Mutating a nanobody against a Marinicella DUF1820 family protein

The target is a DUF1820 family protein from Marinicella, with this sequence: MKTKSLYRINYITNADVYELYAQSVSSQDMLGFITLSDLLFEVNTQVVIDPVEERLKTEFEGVKTLHIPLHNVLKIEEVEQKQSCKIKALKAHNNITTLSPQPGTKP

The starting nanobody, numbered sequentially along its chain rather than by an antibody scheme, is: QVQLQESGGGLVQAGGSLRLSCAASGNPFGLLLMGWYRQAPGKEREFVAAILWNGRTFYADSVKGRFTISRDNAKNTVYLQMNSLKPEDTAVYYCASIVDDYWGQGTQVTVSS

The predicted pose of the binder on its target:
């Protein structure tokens, strides 16, 4: 029996891109939606608290299942390890360097 | 990996038009949410426009009604049609794959008064 699956989901809402982690993803619960269950947030296992993860934990406090319209879904990945959840506001997405000598290559 | 190359920049008089192109190579599925950002000298990079894989678009208020973002998924290319250009639009324009954080090298747009 496999260990429990872990999914990374990217979706857009109100011009913000959310990256969340869940242990269950289903398309069978509500037509035109995906459903996330068992959302994962780190409480504080590091010296520095991640304020985005704390904001997201507060935002989704008490949410047992999250239903996301399929047309807002960007990417669903099955992953081996959780990373920090993210919010990327389109208007604030300006922190990428172009240090690579090749166009479009991420350093 | 995705590589992005902008083109179509140049010098144009105020009130004129330019069309920028962003050609992608590498993983075509890295193009799910594509955008244009710009940076004028001494300023932070700012959002201009974005387009989702399904054609839904987003614009900064300062360009709404003047700029149009579009995409040709068969060519893996994103376009920015810039009309009614103002000197304030002068900047280096960068194409971005927003979810995957890939950026092009930029193309200079200069609008003379």
């Amino acid at each position: 029996m496999k260990t429990k699956s872990l999914y990374r989901i990217n979706y857009i809402t109100n011009a913000d891109v959310y990256e969340l982690y869940a242990q269950s993803v289903s398309s069978q619960d509500m037509l035109g939606f995906i459903t996330l269950s068992d959302l994962l947030f780190e409480v504080n296992t590091q010296v520095v608290i991640d304020p985005v993860e704390e904001r997201l934990k507060t935002e989704f406090e008490g949410v047992k299942t999250l239903h996301i319209p399929l047309h807002n879904v960007l990417k669903i990945e099955e992953v081996e390890q959780k990373q920090s959840c993210k919010i990327k506001a389109l208007k604030a997405h300006n922190n990428i360097t172009t240090l690579s000598p090749q166009p479009g290559t991420k350093p | 990996q995705v590589q992005l190359q902008e083109s179509g920049g140049g010098l144009v008089q105020a009130g004129g038009s330019l069309r920028l192109s962003c050609a992608a190579s590498g993983n075509p599925f890295g193009l799910l949410l594509m955008g244009w950002y710009r940076q004028a000298p001494g300023k932070e990079r700012e959002f201009v426009a974005a387009i989702l894989w399904n054609g839904r678009t987003f614009y900064a208020d300062s360009v709404k009604g003047r700029f149009t973002i579009s995409r040709d998924n068969a060519k893996n290319t994103v376009y920015l049609q810039m009309n009614s250009l103002k000197p304030e639009d002068t900047a280096v324009y960068y194409c971005a794959s927003i979810v995957d954080d890939y950026w092009g090298q930029g193309t200079q747009v200069t609008v003379s008064s």

All structures and outcomes here come from computation, and none is measured in an assay.

Round 1 changes two CDR2 residues of the binder, Ala50 to Gln and Arg56 to Tyr. Predicted affinity falls. In the starting design, Ala50 grazes target Leu90 and Arg56 hydrogen bonds to target Asn72, while the variant has no reliable pose. Gln may be too large and polar beside the leucine, or Tyr may be unable to replace the arginine's hydrogen bond. The starting design remains the current lead.

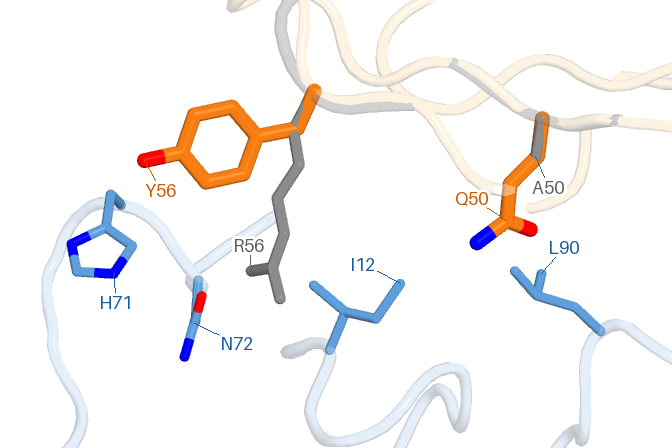
Ala50 to Gln and Arg56 to Tyr, laid onto the earlier pose near target Ile12, His71, Asn72 and Leu90, with old side chains gray, new ones orange and target residues blue. Only one of the repeated predictions is pictured each time, with dashes for its possible hydrogen bonds; the text follows the consensus of the predictions, so the two can differ.

Round 2 changes Pro28 to Thr in CDR1. Predicted affinity is essentially unchanged. Neither residue makes a lasting contact with the target, so the loop appears to tolerate losing the rigid proline ring. The current lead keeps Pro28.

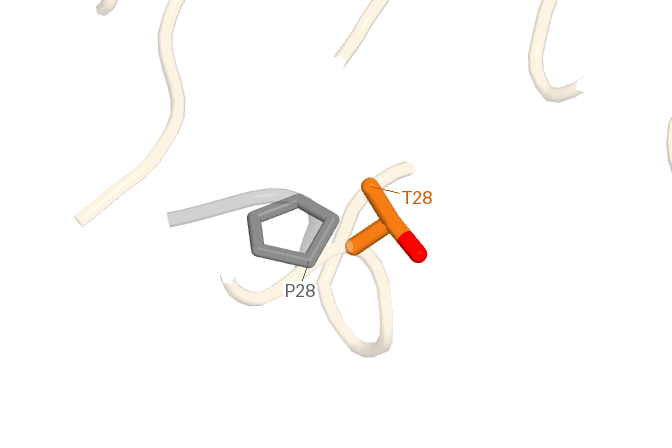
Pro28 to Thr, with no target residue close enough to be drawn.

Round 3 changes Asp101 to Pro in CDR3, and the mutation is expected to reduce affinity. Asp101 hydrogen bonds to target His93, and with Pro the complex cannot be placed with confidence. Proline has no side-chain group to form that bond, and it also restricts the backbone. Either could matter, and Asp stays.

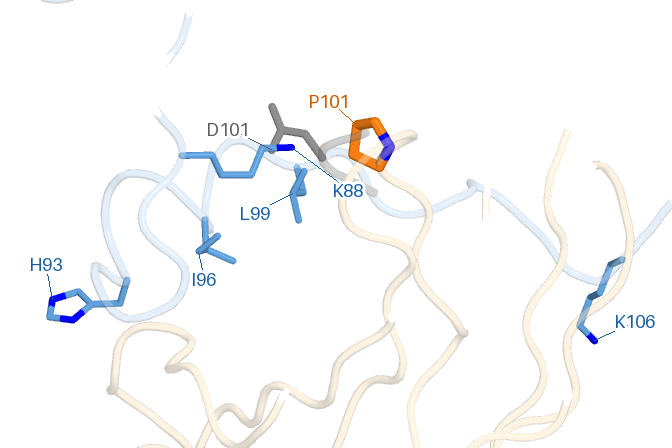
Asp101 to Pro, with target Lys88, His93, Ile96, Leu99 and Lys106.

Round 4 changes Asp101 to Lys. The calculation disfavors this too, and again the pose is uncertain. Lys is flexible, so proline's rigidity cannot explain both results. What the two mutations share is the loss of a short acidic side chain, which plausibly suits target His93 and the lysines nearby. The current lead is unchanged.

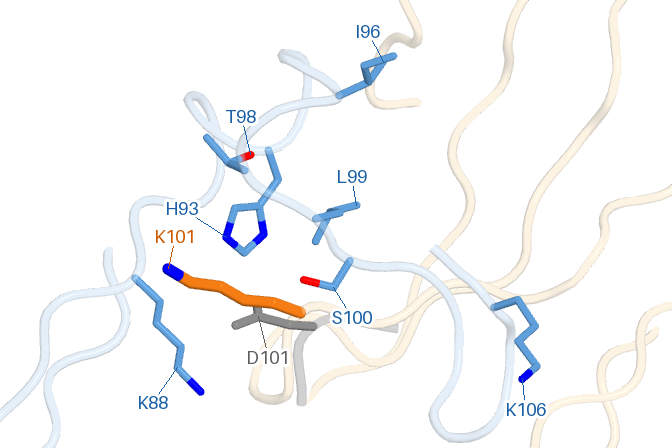
Asp101 to Lys, with target residues including Lys88, His93 and Lys106.

Round 5 combines Trp53 to Phe in CDR2 with Val99 to Gly and Asp101 to Gly in CDR3. The modelled interaction gets weaker. In the current lead, Trp53 hydrogen bonds to the backbone of target Val73. Val99 rests against target Asn10 and Leu74, and its backbone hydrogen bonds to target Lys88. Phe lacks the indole NH, while the glycines remove side chains and probably loosen CDR3. With no trustworthy pose, these effects cannot be separated, and none of the mutations is kept.

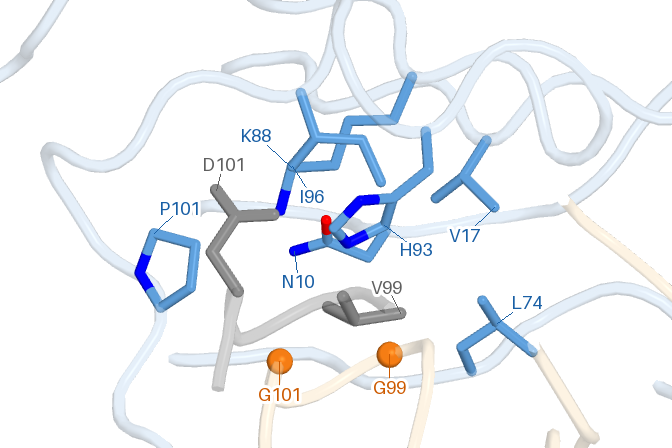
Val99 to Gly and Asp101 to Gly, with target residues including Asn10, Leu74, Lys88 and His93.

Round 6 changes Ala50 to Arg on its own. The variant is expected to be a weaker binder. The light touch of Ala50 on target Leu90 gives way to an uncertain pose. Together with the Gln in round 1, this suggests that a long polar side chain fits poorly in this small, greasy space. Ala is retained.

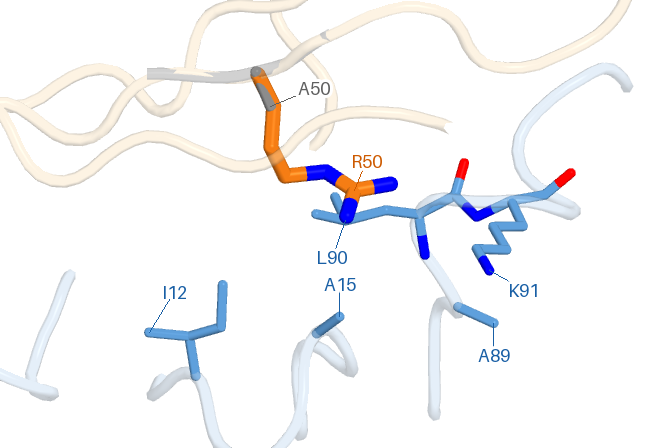
Ala50 to Arg, laid onto the earlier pose near target Ile12, Ala15, Ala89, Leu90 and Lys91.

Round 7 changes Leu32 to Met in CDR1, Phe58 to Tyr in CDR2 and Asp101 to Tyr in CDR3. The set is disfavored by the calculation. In the current lead, Leu32 leans on target Leu74, and Phe58 covers a hydrophobic patch made of target Ile12, Ala15 and Leu90. The variant finds no dependable pose. An added hydroxyl could be unwelcome on that patch, but losing Asp101 might be enough by itself. All three mutations are dropped.

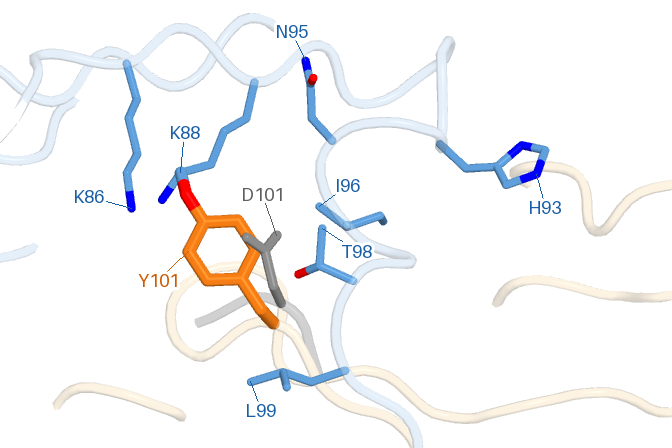
Asp101 to Tyr, with target residues including Lys86, Lys88, His93 and Asn95.

Round 8 changes Phe58 to Val, Val99 to Ile and Asp101 to Trp. Predicted affinity falls, and the binder's placement is unresolved. Val would cover less of the target's hydrophobic patch, Ile adds bulk beside target Asn10 and Leu74, and Trp removes the carboxylate that meets target His93. Since Asp101 is again replaced, the result says little about the other two positions. The current lead stands.

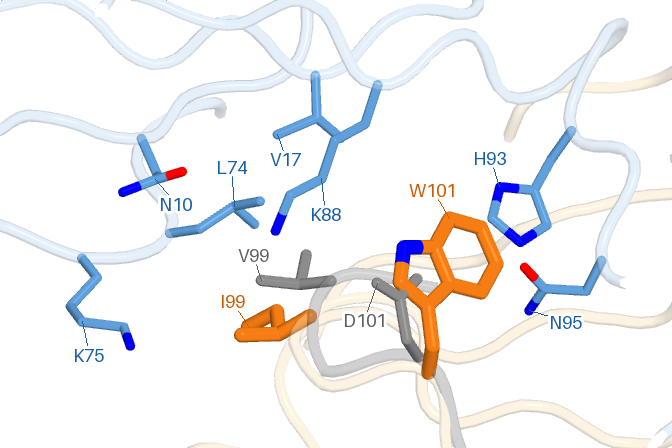
Val99 to Ile and Asp101 to Trp, with target residues including Asn10, Leu74, Lys88 and His93.

Round 9 changes Leu52 to Ile in CDR2. This is expected to enhance affinity. Leu52 sits against target Leu74, whereas Ile52 lightly touches both Leu74 and Ile12, and binder Leu32 gains a contact with target Lys75. Ile is just as hydrophobic but branches closer to the backbone, which may let the neighboring loops settle better. The variant becomes the current lead.

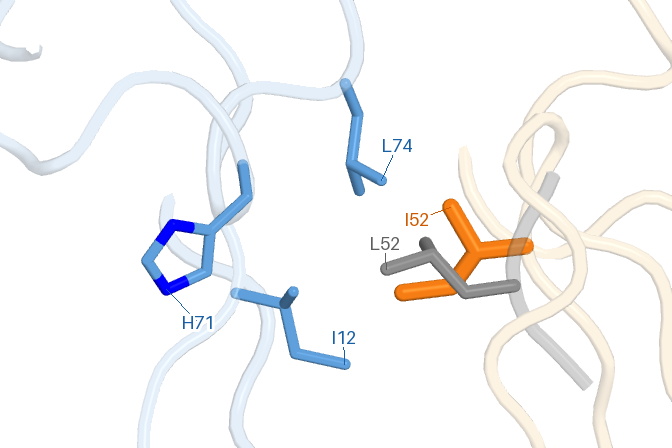
Leu52 to Ile, with target Ile12, His71 and Leu74.

Round 10 changes Trp53 to Phe, Asn54 to Gly and Val99 to Ala. The modelled interaction gets much weaker, and no clear pose emerges. In the current lead, CDR2 residues Trp53 and Asn54 hydrogen bond to the backbone of target Val73 and His71, respectively. Neither replacement has a side-chain donor, and Ala offers less surface to target Asn10 than Val does. The losses may add up, though no single one is shown to be responsible. The mutations are discarded.

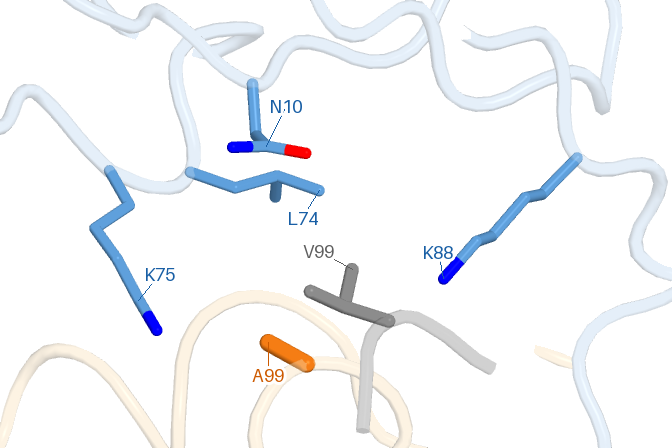
Val99 to Ala, with target Asn10, Leu74, Lys75 and Lys88.

Round 11 changes Asn54 to Asp in CDR2 and Asp100 to Glu in CDR3. Predicted affinity rises sharply. Asp100 already forms a salt bridge with target Lys75, and the longer Glu keeps it while also lying against the lysine. Asp54 only brushes target His71, without the backbone hydrogen bond that Asn made.

The pose also moves. Binder Leu33 gains contact with target Leu90, and binder Val99 with target Lys75. Meanwhile, binder Leu32 leaves Lys75, and binder Tyr37 and Trp53 lose their hydrogen bonds to the target backbone. Better packing around Lys75 and Leu90 may outweigh those losses, but neither mutation is tested alone. Both enter the current lead.

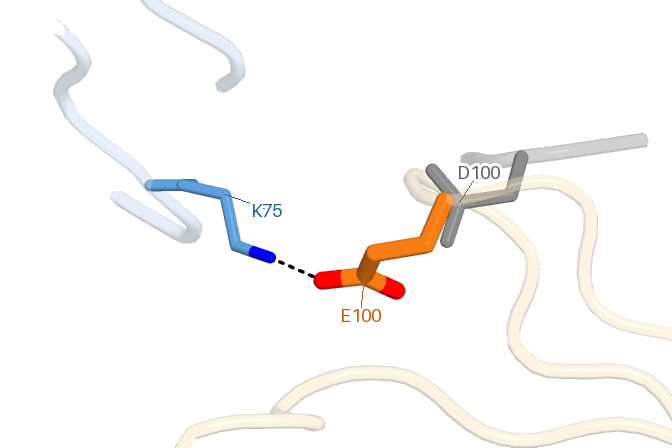
Asp100 to Glu, with target Lys75.

Round 12 changes Arg56 to Val. The calculation disfavors it. In the current lead, Arg56 hydrogen bonds to both target Asn72 and the backbone of target His71. Val, which is short and nonpolar, holds no lasting contact. The binder shifts, and its Val99 loses touch with target Lys75. This single mutation suggests that the arginine's reach and hydrogen bond donors help fix the whole pose, and Arg56 stays.

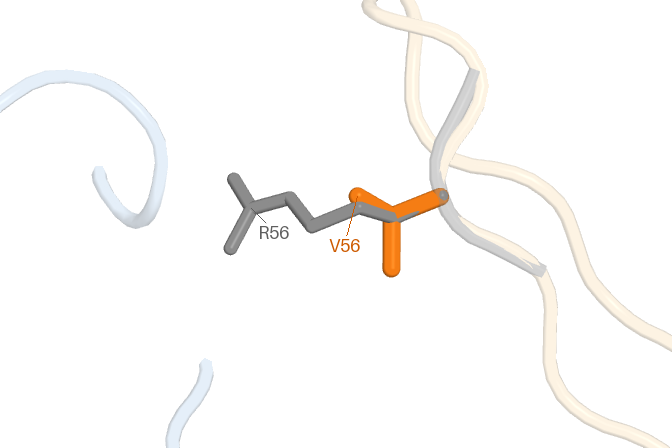
Arg56 to Val, with the old binder laid onto the new pose and no target residue close enough to be drawn.

Round 13 pairs Arg56 to Thr with Val99 to Ser. The result is expected to be a far weaker binder, and its pose is unreliable. Thr can hydrogen bond but is probably too short to reach target His71 and Asn72. Ser puts a small polar group where Val nestles among target Asn10, Leu74 and Lys75. Two separate footholds may be lost at once, and the current lead is retained.

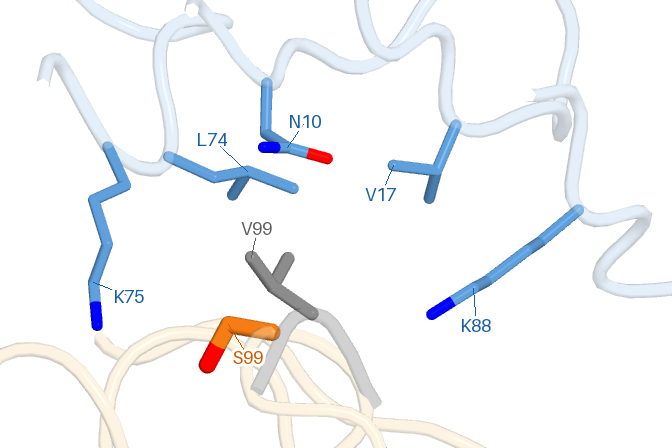
Val99 to Ser, laid onto the earlier pose near target Asn10, Val17, Leu74, Lys75 and Lys88.

Round 14 changes Pro28 to Thr and Leu32 to Asn in CDR1, along with Trp53 to Ile in CDR2. The combination is favored by the calculation. Asn32 preserves the packing that Leu had against target Leu74 and adds a hydrogen bond to its backbone, as a small amide can do beside an exposed strand. Positions 28 and 53 have no stable target contact before or after, and Thr28 made no difference in round 2. The new bond is a plausible explanation, although an indirect effect of Ile53 cannot be excluded. All three mutations join the current lead.

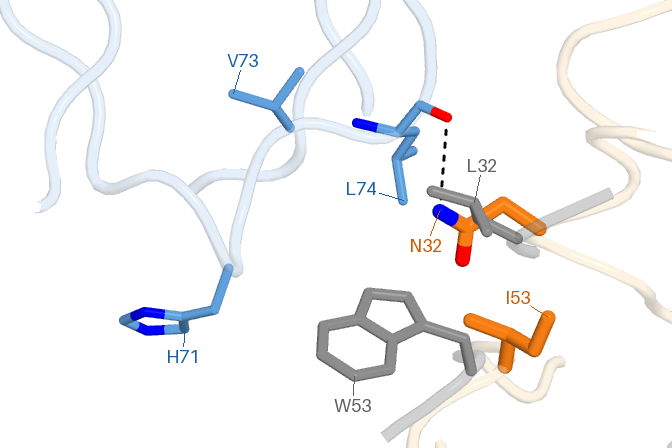
Leu32 to Asn and Trp53 to Ile, with target His71, Val73 and Leu74.

Round 15 changes Leu33 to Lys in CDR1. Predicted affinity falls steeply. Leu33 lies against both target Leu74 and Leu90, and with Lys there is no convincing pose. The likely cost is burying a positive charge between two leucines, with target Lys75 close by. Leu33 is kept.

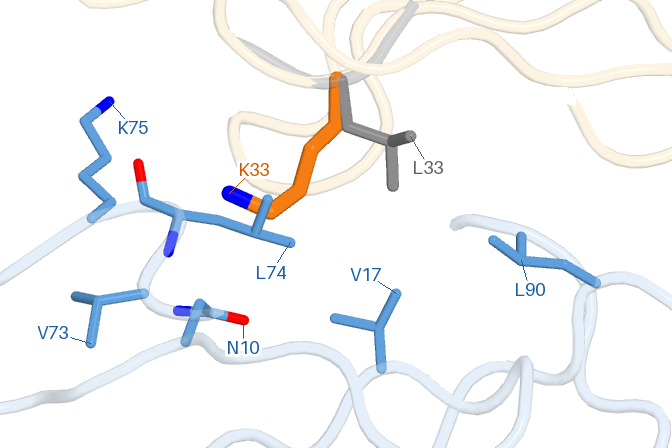
Leu33 to Lys, laid onto the earlier pose near target residues including Leu74, Lys75 and Leu90.

Round 16 changes Asn32 to Met, Arg56 to Asn and Phe58 to Leu. Together they are expected to reduce affinity greatly. Met32 still meets target Leu74 but loses the backbone hydrogen bond, and Asn56 makes neither of the arginine's bonds. Leu58 reaches only target Ala15, where Phe also covered Ile12 and Leu90.

In the shifted pose, the backbone of binder Tyr59 hydrogen bonds to target Lys91, and binder Ile98 meets target Leu90. These gains apparently do not compensate, and binder Ala50, Val99 and Trp103 also lose contact with target Leu90, Lys75 and Pro103, respectively. The current lead stays as it is.

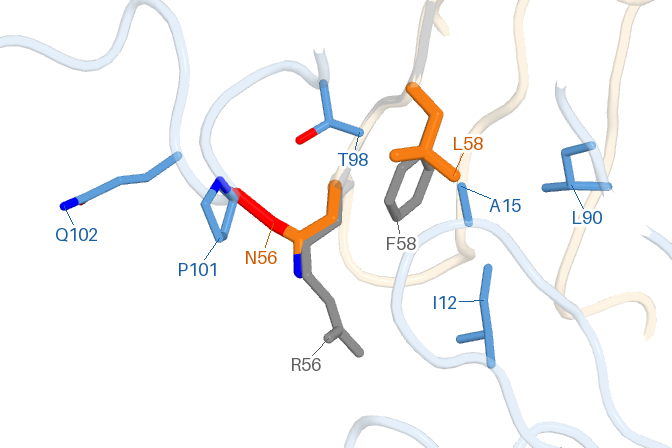
Phe58 to Leu and Arg56 to Asn, with the old binder laid onto the new pose near target residues including Ile12, Ala15 and Leu90.

The best design overall is the one from round 14. It carries Pro28 to Thr, Leu32 to Asn, Leu52 to Ile, Trp53 to Ile, Asn54 to Asp and Asp100 to Glu. Its interface is modelled with confidence, and it is expected to be a much stronger binder than the starting design.

Its sequence is: QVQLQESGGGLVQAGGSLRLSCAASGNTFGLNLMGWYRQAPGKEREFVAAIIIDGRTFYADSVKGRFTISRDNAKNTVYLQMNSLKPEDTAVYYCASIVEDYWGQGTQVTVSS

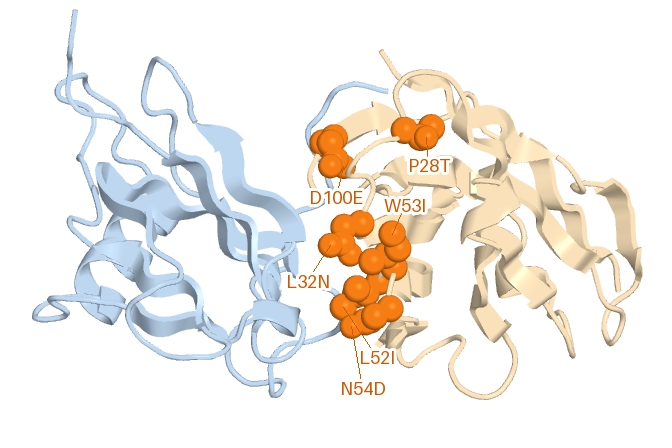
The whole final complex, with the target pale blue, the binder pale orange and the side chains that differ from the start as orange spheres.

For this target, the predictions favor a hydrophobic center over its Ile12, Ala15, Leu74 and Leu90. The binder supplies this with Leu33, a small Ala50, a branched Ile52, the broad ring of Phe58, and Val99, helped by framework Phe47. Around that center, they favor a long hydrogen bond donor, Arg56, for target His71 and Asn72. They also favor designs with an amide at binder position 32 for the backbone of target Leu74 and a glutamate at position 100 for target Lys75, although both arrive alongside other mutations.

The calculations disfavor positive charge at binder positions 33 and 50 and short side chains at 56. Every variant that replaces Phe58 or Val99 is also predicted to be weaker, though neither is changed alone. Asp101 is preferred over every replacement tried, but those comparisons use the starting design, and in the best design it rests on target Pro103 instead of bonding to His93. Binder positions 28 and 53 end up without steady target contacts and appear to leave the most freedom.